# Tuning a nanobody against a bacterial cupin

The target is a cupin from Comamonadaceae, possibly one domain of a larger protein: MTATRIVHHFGAHTYIKETHIDAGTILPKHKHSFDHLSVLVSGSVLLTVDDESRAITGYTTLKIEAGKAHTVSALTDVIWLCIHATEETDPEKVDHVLIKEH

The starting binder is a 112-residue nanobody: EVQLVESGGGLVQAGGSLRLSCVASGIGANVDSMAWYRQPPGNERDWVATIYDDIIDYADSVKGRFTVSRDNAKNTLYLQMNSLEPEDTATYYCWDYIKQIWGQGTLVTVSS

Predicted structure:
């Protein structure tokens, strides 16, 4: 499979996970503990939430509901932002706080 | 249950052409949202091309040489591969984005 690159941004009680996703990448299914906002900055993805899929082309803002499983397939090169309210500031720990088991 | 079956692989000389097919069968089968991937010997599976509704895109390494297409009446996805190079040697797989299933693969070997 192709690769992703992540840039972490922390500040103002907020974490932004900036993900650069190569075309053809299929991100694994996962759930989040809390609702969060996302921005598809550029490119197109297929977003699957609980067995319902829709194609989304950037620039688009989204809300991902807590507790729902979702999968992302990059149809083109993609820049995606996940925005979370959190006090965690350690890049190595932040996913542990935000993501439920896959 | 939907199945994907690739065909059309084989041995070809560098500079040659091949056309791969991927037939989708079973209840609810379609080729609306598809991709081609390839796995070179001893390597990870790499993305080759996507055809999703009106979105068509290619990996840089195959742009201008490969063309993805489909025939909805036959539930068949195609990959036309021209100007083949030894680096194109791989097992080629089709992928259904919606149903999240792989085909069995078809081997393409390009000799110098």
């Amino acid at each position: 499979m192709t690769a992703t690159r992540i840039v972490h941004h922390f500040g103002a009680h907020t974490y932004i996970k900036e993900t650069h996703i190569d075309a053809g990448t299929i991100l694994p299914k996962h759930k989040h503990s809390f609702d969060h906002l996302s921005v598809l900055v550029s490119g197109s993805v297929l977003l699957t939430v609980d067995d319902e899929s829709r194609a989304i082309t950037g620039y688009t803002t989204l809300k991902i509901e807590a507790g729902k499983a979702h999968t992302v397939s990059a149809l083109t090169d993609v820049i995606w932002l996940c925005i979370h309210a959190t006090e965690e500031t350690d890049p190595e720990k932040v996913d542990h706080v935000l993501i439920k088991e896959h | 249950e939907v199945q994907l079956v690739e065909s059309g692989g084989g041995l070809v000389q560098a500079g040659g052409s091949l056309r791969l097919s991927c037939v989708a069968s079973g209840i609810g089968a379609n080729v609306d949202s598809m991709a081609w991937y390839r796995q070179p010997p001893g390597n990870e599976r790499d993305w080759v091309a996507t055809i999703y509704d009106d979105i068509i895109d290619y990996a840089d390494s195959v742009k201008g040489r490969f063309t993805v297409s489909r025939d909805n009446a036959k539930n068949t996805l195609y990959l036309q591969m021209n100007s083949l190079e030894p680096e194109d040697t791989a097992t080629y797989y089709c992928w259904d984005y919606i149903k999240q299933i792989w085909g069995q693969g078809t081997l393409v070997t390009v000799s110098s």

Numbering is sequential along each chain, rather than by an antibody scheme. The site combines the cupin's loop residues Ala23, Gly24, Ile26 and Leu75 with its strand residues Leu46, Ala55 and Ser73. The nanobody meets it with CDR2, CDR3 and framework side chains.

All structures and outcomes here are model predictions, and experiments might show otherwise. Each mutant is built from, and compared with, the best so far: the working design.

## Asp57Leu/Trp95Ile/Tyr97Met

Would Asp57Leu/Trp95Ile/Tyr97Met improve on the start? No, it is a large predicted setback, with no reliable pose. In CDR3, Trp95 rests on the cupin's Ile26 and Tyr97 on its Leu46, Ser73 and Leu75, while CDR2's Asp57 only grazes the target. Removing both rings may cost too much contact surface.

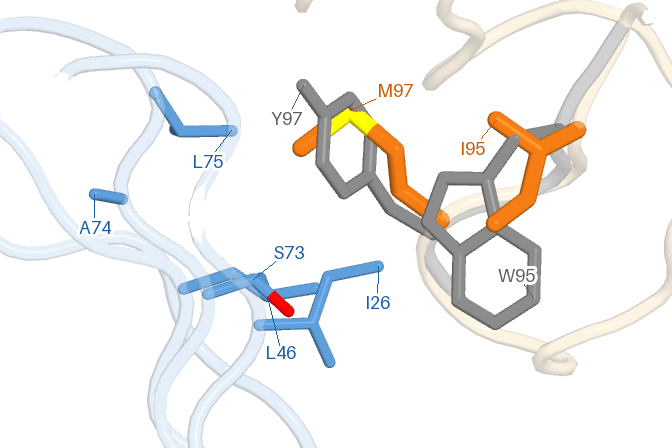
Tyr97Met and Trp95Ile overlaid on the earlier pose near Ile26, Leu46 and Leu75, with old side chains gray, new ones orange and target residues blue. The close-ups each come from a single predicted structure, whose polar contacts are dashed; the text follows the consensus of the predictions, so the two can differ.

## Tyr97Phe

Does binding drop with Tyr97Phe? Yes, it is predicted to fall, and the pose becomes uncertain. Only the hydroxyl goes, and Tyr97 shows no hydrogen bond to the target, so the contacts don't explain this.

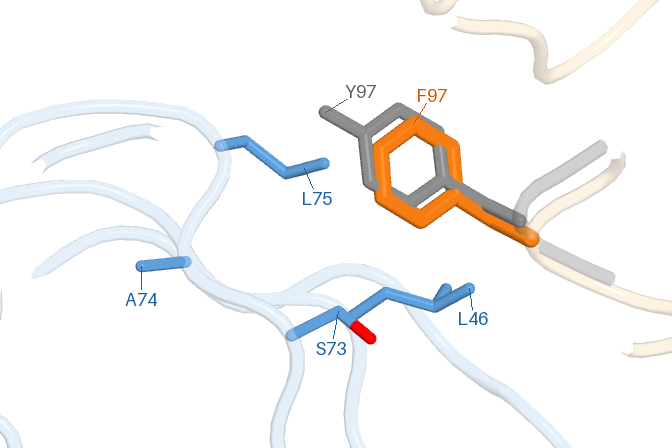
Tyr97Phe beside the target's Leu46, Ser73 and Leu75.

## Thr50Ile

Would Thr50Ile lose grip? Yes, its modelled grip loosens sharply, leaving no dependable pose. CDR2's Thr50 just brushes the cupin's Leu75. Isoleucine might seem a natural partner for leucine, but there may be no room for it.

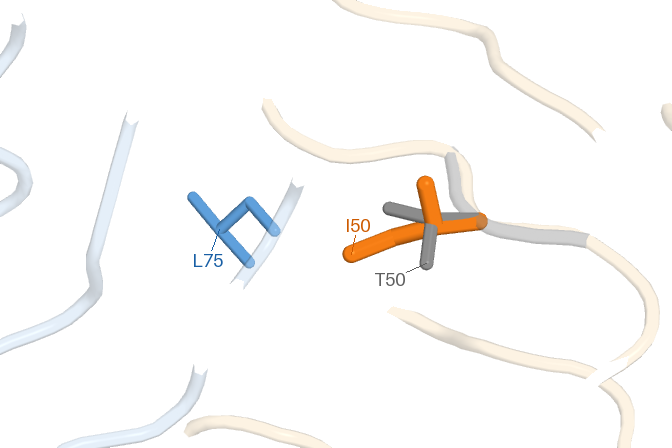
Thr50Ile overlaid on the earlier pose near the target's Leu75.

## Tyr52Val/Ile55Leu/Gln100Asn

Does Tyr52Val/Ile55Leu/Gln100Asn leave binding unchanged? No, predicted binding plunges, and docking is uncertain. CDR2's Tyr52 covers the cupin's Leu46, Ala55 and Leu75, and Ile55 also leans on Leu75. CDR3's Gln100 skims the target's Thr71. Reshaping the cover over the leucines may be responsible.

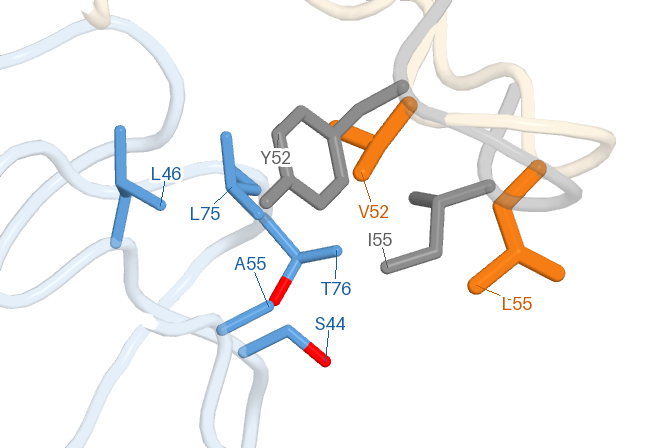
Tyr52Val and Ile55Leu overlaid on the earlier pose near the target's Leu46, Ala55 and Leu75.

## Thr50Ala/Tyr52Asp/Asp57Asn

Does Thr50Ala/Tyr52Asp/Asp57Asn help or spoil binding? It is expected to spoil it badly, and no convincing pose emerges. All three positions border the cupin's Leu75. Aspartate at 52 is a suspect, since burying charge against leucines is costly.

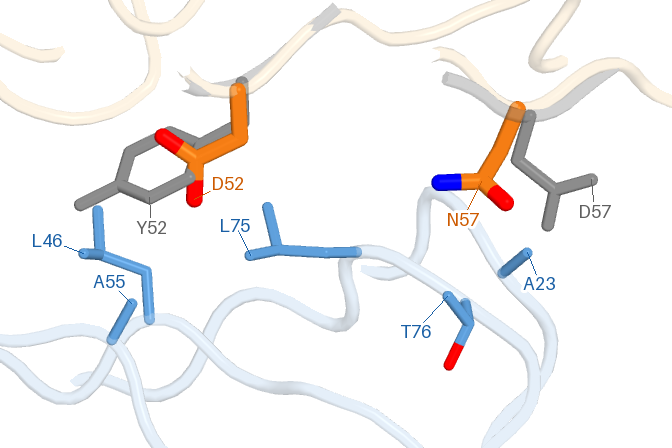
Tyr52Asp and Asp57Asn overlaid on the earlier pose near the target's Leu46, Leu75 and Thr76.

## Tyr52Phe/Ile55Asp/Tyr97Asn

Would switching to Tyr52Phe/Ile55Asp/Tyr97Asn be an improvement? No, the model sees a severe setback and cannot place the nanobody reliably. Two side chains lying on the cupin's Leu75 become small and polar, probably a poor match for a greasy surface.

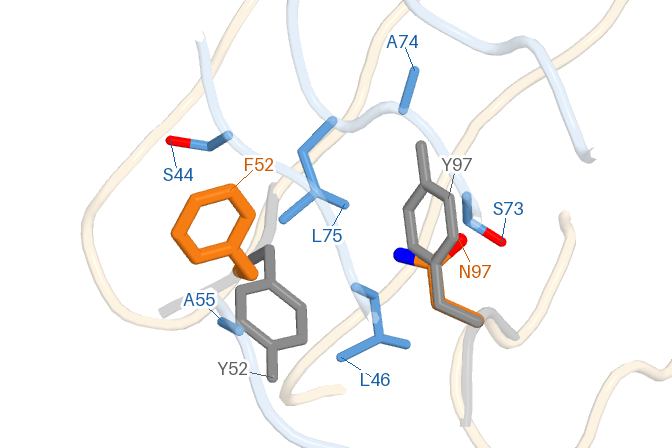
Tyr52Phe and Tyr97Asn overlaid on the earlier pose near the target's Leu46, Ser73 and Leu75.

## Tyr97Met

Does binding drop with Tyr97Met alone? Yes, it drops in the prediction, without a trustworthy pose. Methionine is hydrophobic, but its flexible chain may settle less well against the cupin's Leu46 and Leu75.

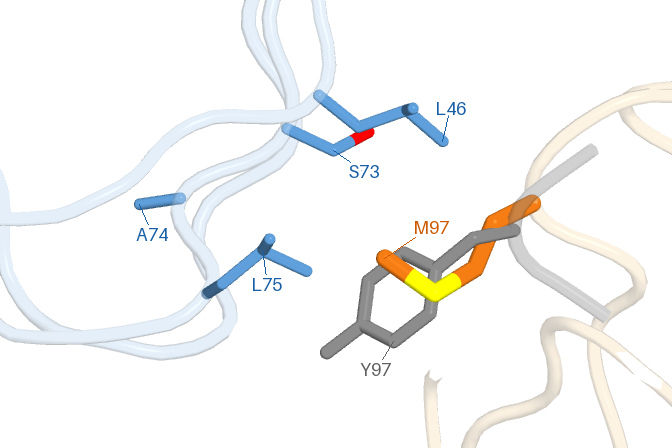
Tyr97Met beside the target's Leu46, Ser73 and Leu75.

## Ser33Ala/Asp53Lys/Gln100Arg

Would Ser33Ala/Asp53Lys/Gln100Arg lose grip? No, its predicted grip tightens, and it becomes the working design. The longer Arg100 packs against the cupin's Thr71, which glutamine only skimmed. In CDR1, Ala33 adds a light touch on the target's Leu46, while CDR2's position 53 still has no steady partner.

The nanobody's Thr50 also settles onto Leu75, and its Ile98 leaves Leu46. No single change can claim the gain.

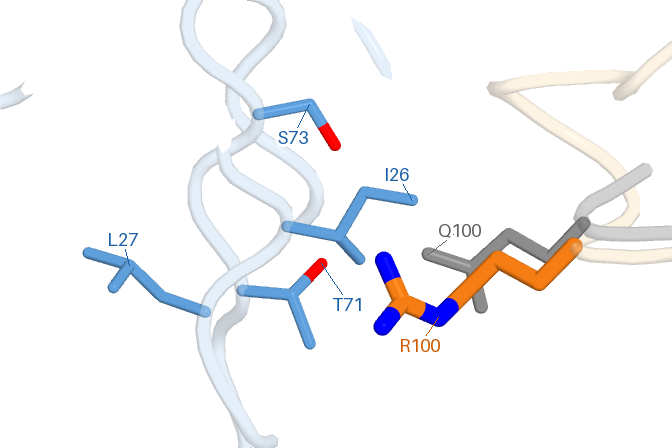
Gln100Arg near the target's Ile26, Leu27 and Thr71.

## Thr50Phe

Does Thr50Phe leave binding unchanged? No, computed binding falls steeply and the pose is in doubt. Thr50 already sits against the cupin's Leu75, so a ring probably crowds it.

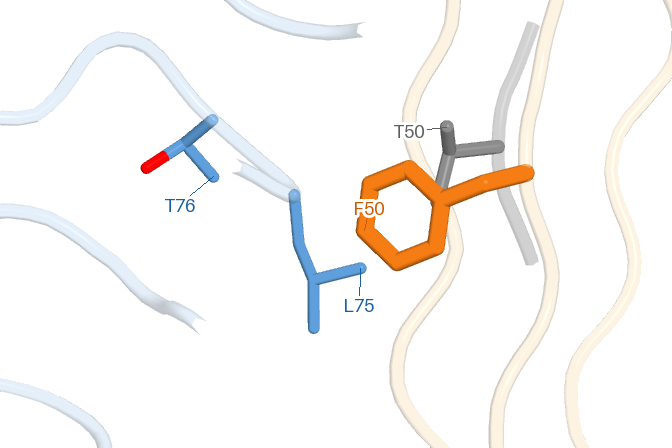
Thr50Phe near the target's Leu75 and Thr76.

## Lys53Asp/Tyr97Phe/Arg100Lys

Does Lys53Asp/Tyr97Phe/Arg100Lys help or hurt? It is predicted to hurt. Phe97 keeps tyrosine's partners, Lys100 still meets the cupin's Thr71, and position 53 remains unengaged. The contacts offer no explanation.

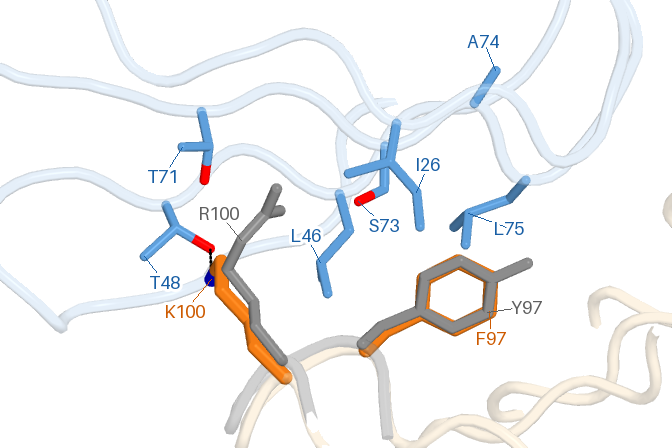
Tyr97Phe and Arg100Lys near the target's Leu46, Thr71 and Leu75.

## Arg100Trp

Would Arg100Trp improve the working design? No, it is a sideways move in the model, and arginine stays. Tryptophan keeps the contact with the cupin's Thr71 and adds Ile26, so extra contact need not bring a gain.

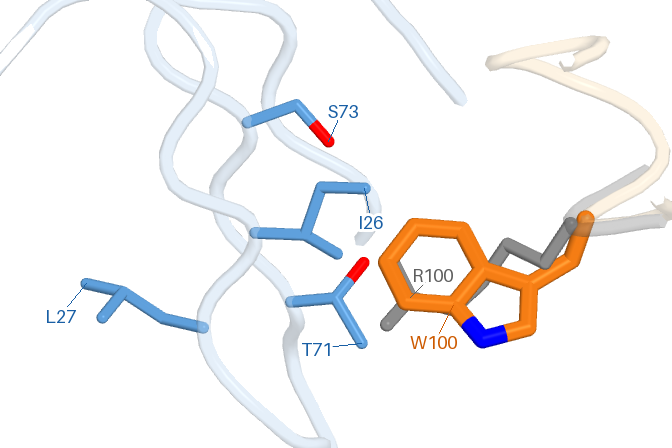
Arg100Trp near the target's Ile26 and Thr71.

## Tyr97Ile

Does binding drop with Tyr97Ile? No, predicted binding climbs, making this the working design. Ile97 only grazes the cupin's Leu46, Ser73 and Leu75, but other contacts form: the nanobody's Tyr37, Ile55 and Asp57 reach the target's Ile26, Ser44 and Thr76, respectively.

Arg100 no longer packs on Thr71 and now hydrogen-bonds to the cupin's Leu27 backbone. A compact residue at 97 may let the surfaces reseat.

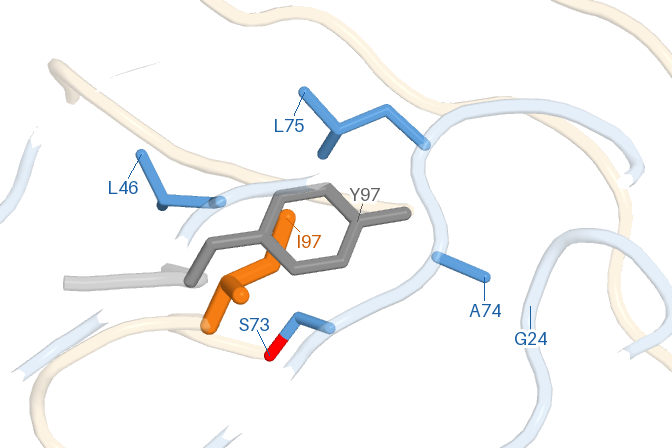
Tyr97Ile beside the target's Leu46, Ser73 and Leu75.

## Thr50Val/Asp57Thr/Ile97Arg

Would Thr50Val/Asp57Thr/Ile97Arg lose grip? Yes, heavily, according to the model, which finds no secure pose. Thr50 and Asp57 sit on the cupin's Leu75 and Thr76, but the likeliest trouble is arginine's charge beside the target's leucines.

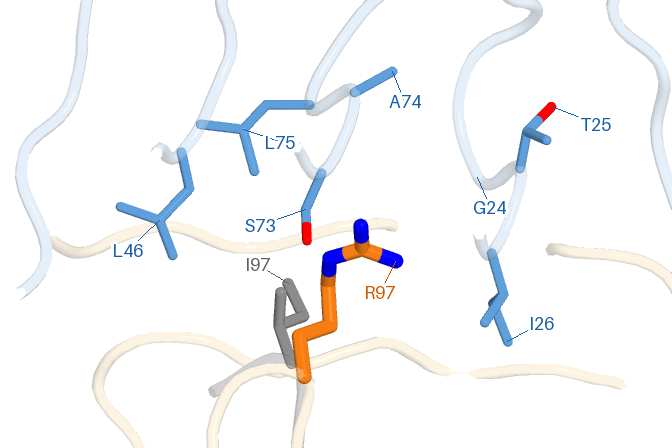
Ile97Arg overlaid on the earlier pose near the target's Ile26, Leu46 and Leu75.

## Ile55Thr/Ile98Ser/Arg100Leu

Does Ile55Thr/Ile98Ser/Arg100Leu leave binding unchanged? No, expected binding falls a long way, with no settled pose. Ile55 lies on the cupin's Ser44 and Leu75, and CDR3's Ile98 now touches its Leu46 and Ser53. Both become smaller and polar, while leucine cannot make arginine's hydrogen bond. Any of these could matter.

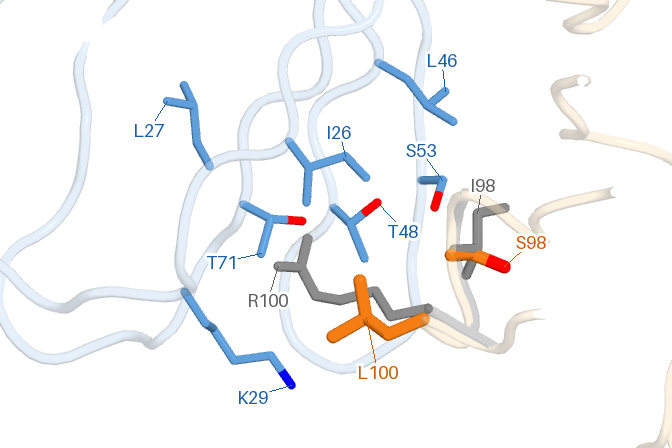
Arg100Leu and Ile98Ser overlaid on the earlier pose near the target's Leu27, Leu46 and Ser53.

## Arg100Lys

Does Arg100Lys help or spoil binding? It weakens it in the prediction. Lysine loses the bond to the cupin's Leu27 backbone and merely brushes Thr71 and Ser73, although the nanobody's Ile97 closes onto Leu46. Charge alone seems insufficient; the broad, flat group that arginine and tryptophan both offer may suit this spot.

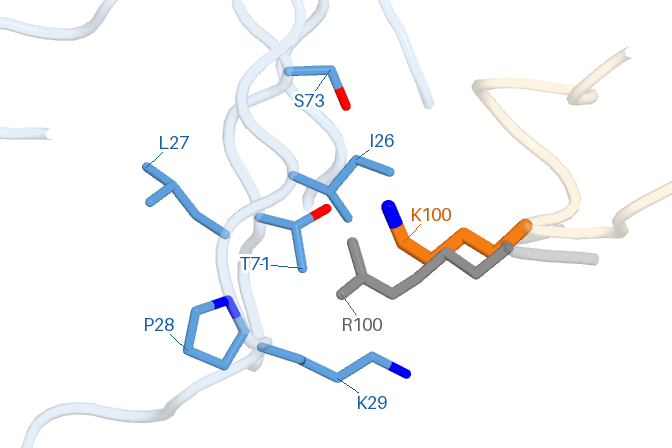
Arg100Lys near the target's Leu27, Thr71 and Ser73.

## Tyr52Leu

Would Tyr52Leu be an upgrade? No, it is a major computed setback, with docking uncertain. Leucine's forked shape may fit poorly where the ring lies across the cupin's Leu46, Ala55 and Leu75.

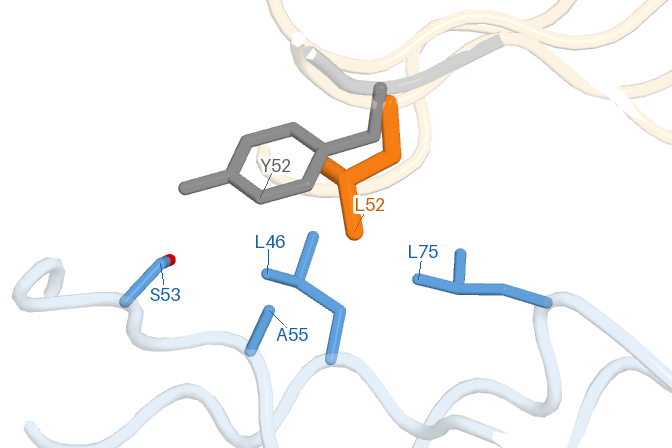
Tyr52Leu overlaid on the earlier pose near the target's Leu46, Ala55 and Leu75.

## Ala33Glu

Does binding drop with Ala33Glu? Yes, predicted binding drops sharply. Glutamate loses alanine's touch on the cupin's Leu46. The nanobody's Ile97 gains packing there, but its Thr50, Ile55 and Asp57 leave Leu75, Ser44 and Thr76. The longer, charged side chain may lever CDR2 away.

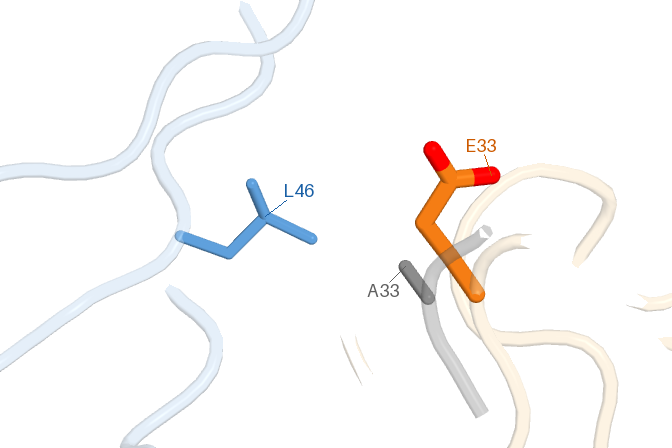
Ala33Glu near the target's Leu46.

## Tyr52Phe/Asp57Leu/Trp95Tyr

Would Tyr52Phe/Asp57Leu/Trp95Tyr lose grip? Yes, its modelled grip is far looser and its pose unreliable. It alters contacts with the cupin's leucines, Thr76 and Ile26 at once. The smaller ring at 95 may cover Ile26 less well, but no change is isolated.

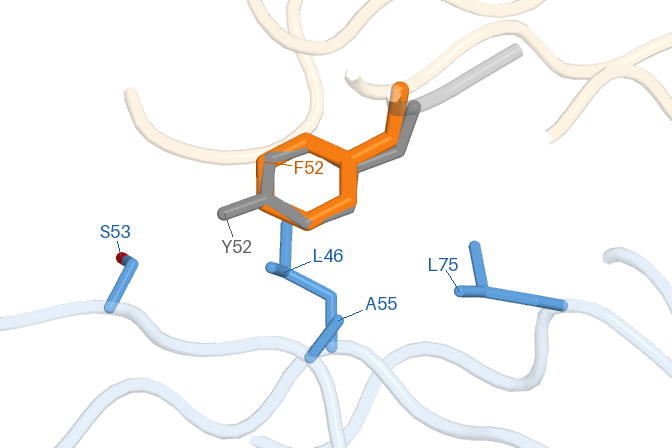
Tyr52Phe near the target's Leu46, Ala55 and Leu75.

## Tyr52Ala/Asp57Asn/Ile97Phe

Does Tyr52Ala/Asp57Asn/Ile97Phe leave binding unchanged? No, predicted binding rises, and all three changes are kept. Ala52 retains only the cupin's Leu75, while the nanobody's Lys53 takes over Leu46 and Ala55, presumably with its hydrocarbon stem. Asn57 trades aspartate's packing on Thr76 for a hydrogen bond to the Leu75 backbone.

Phe97 packs against the target's Leu46, Ser73 and Leu75, and the nanobody's Ile98 leaves Leu46. Phenylalanine at 97 and asparagine at 57 both appeared in weaker mutants, so their value may depend on their neighbors.

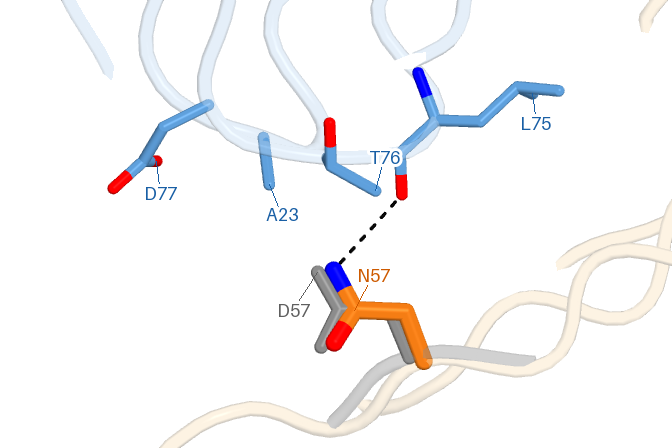
Asp57Asn near the target's Ala23, Leu75 and Thr76.

## The resulting design

That mutant is the best overall. It is predicted to bind far better than the start, with moderate confidence in the interface, and carries Ser33Ala/Tyr52Ala/Asp53Lys/Asp57Asn/Tyr97Phe/Gln100Arg.

Its sequence is: EVQLVESGGGLVQAGGSLRLSCVASGIGANVDAMAWYRQPPGNERDWVATIAKDIINYADSVKGRFTVSRDNAKNTLYLQMNSLEPEDTATYYCWDFIKRIWGQGTLVTVSS

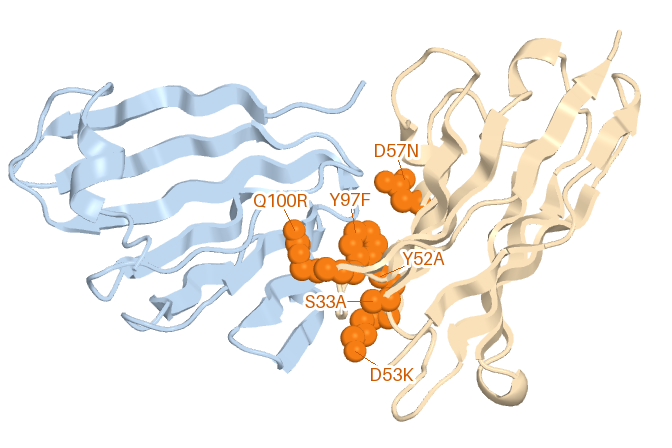
The final complex, target pale blue and binder pale orange, with side chains that differ from the start as orange spheres.

## What this cupin wants

The predictions favor close, largely hydrophobic cover over the cupin's Leu46 and Leu75. The nanobody supplies it with Thr50, Ala52, Ile55, Phe97 and, apparently, the stem of Lys53. Position 97 can work with isoleucine or an aromatic ring, depending on its surroundings, and alanine at 52 succeeds in combination with Asn57 and Phe97.

The cupin's Ala23, Gly24 and Ile26 are met by the aromatics Tyr37, Trp47, Trp95 and Trp102, all retained from the start. Hydrogen bonds go to the target's backbone: Tyr37 to Gly24, Asn57 to Leu75 and Arg100 to Leu27. At 100, the model prefers arginine to lysine, and tryptophan matches arginine in its one test.

The predictions discourage extra bulk at 50, glutamate at 33, leucine at 52 and methionine at 97. Polar or charged replacements at 52, 55 and 97 also look risky, though they appear only alongside other changes.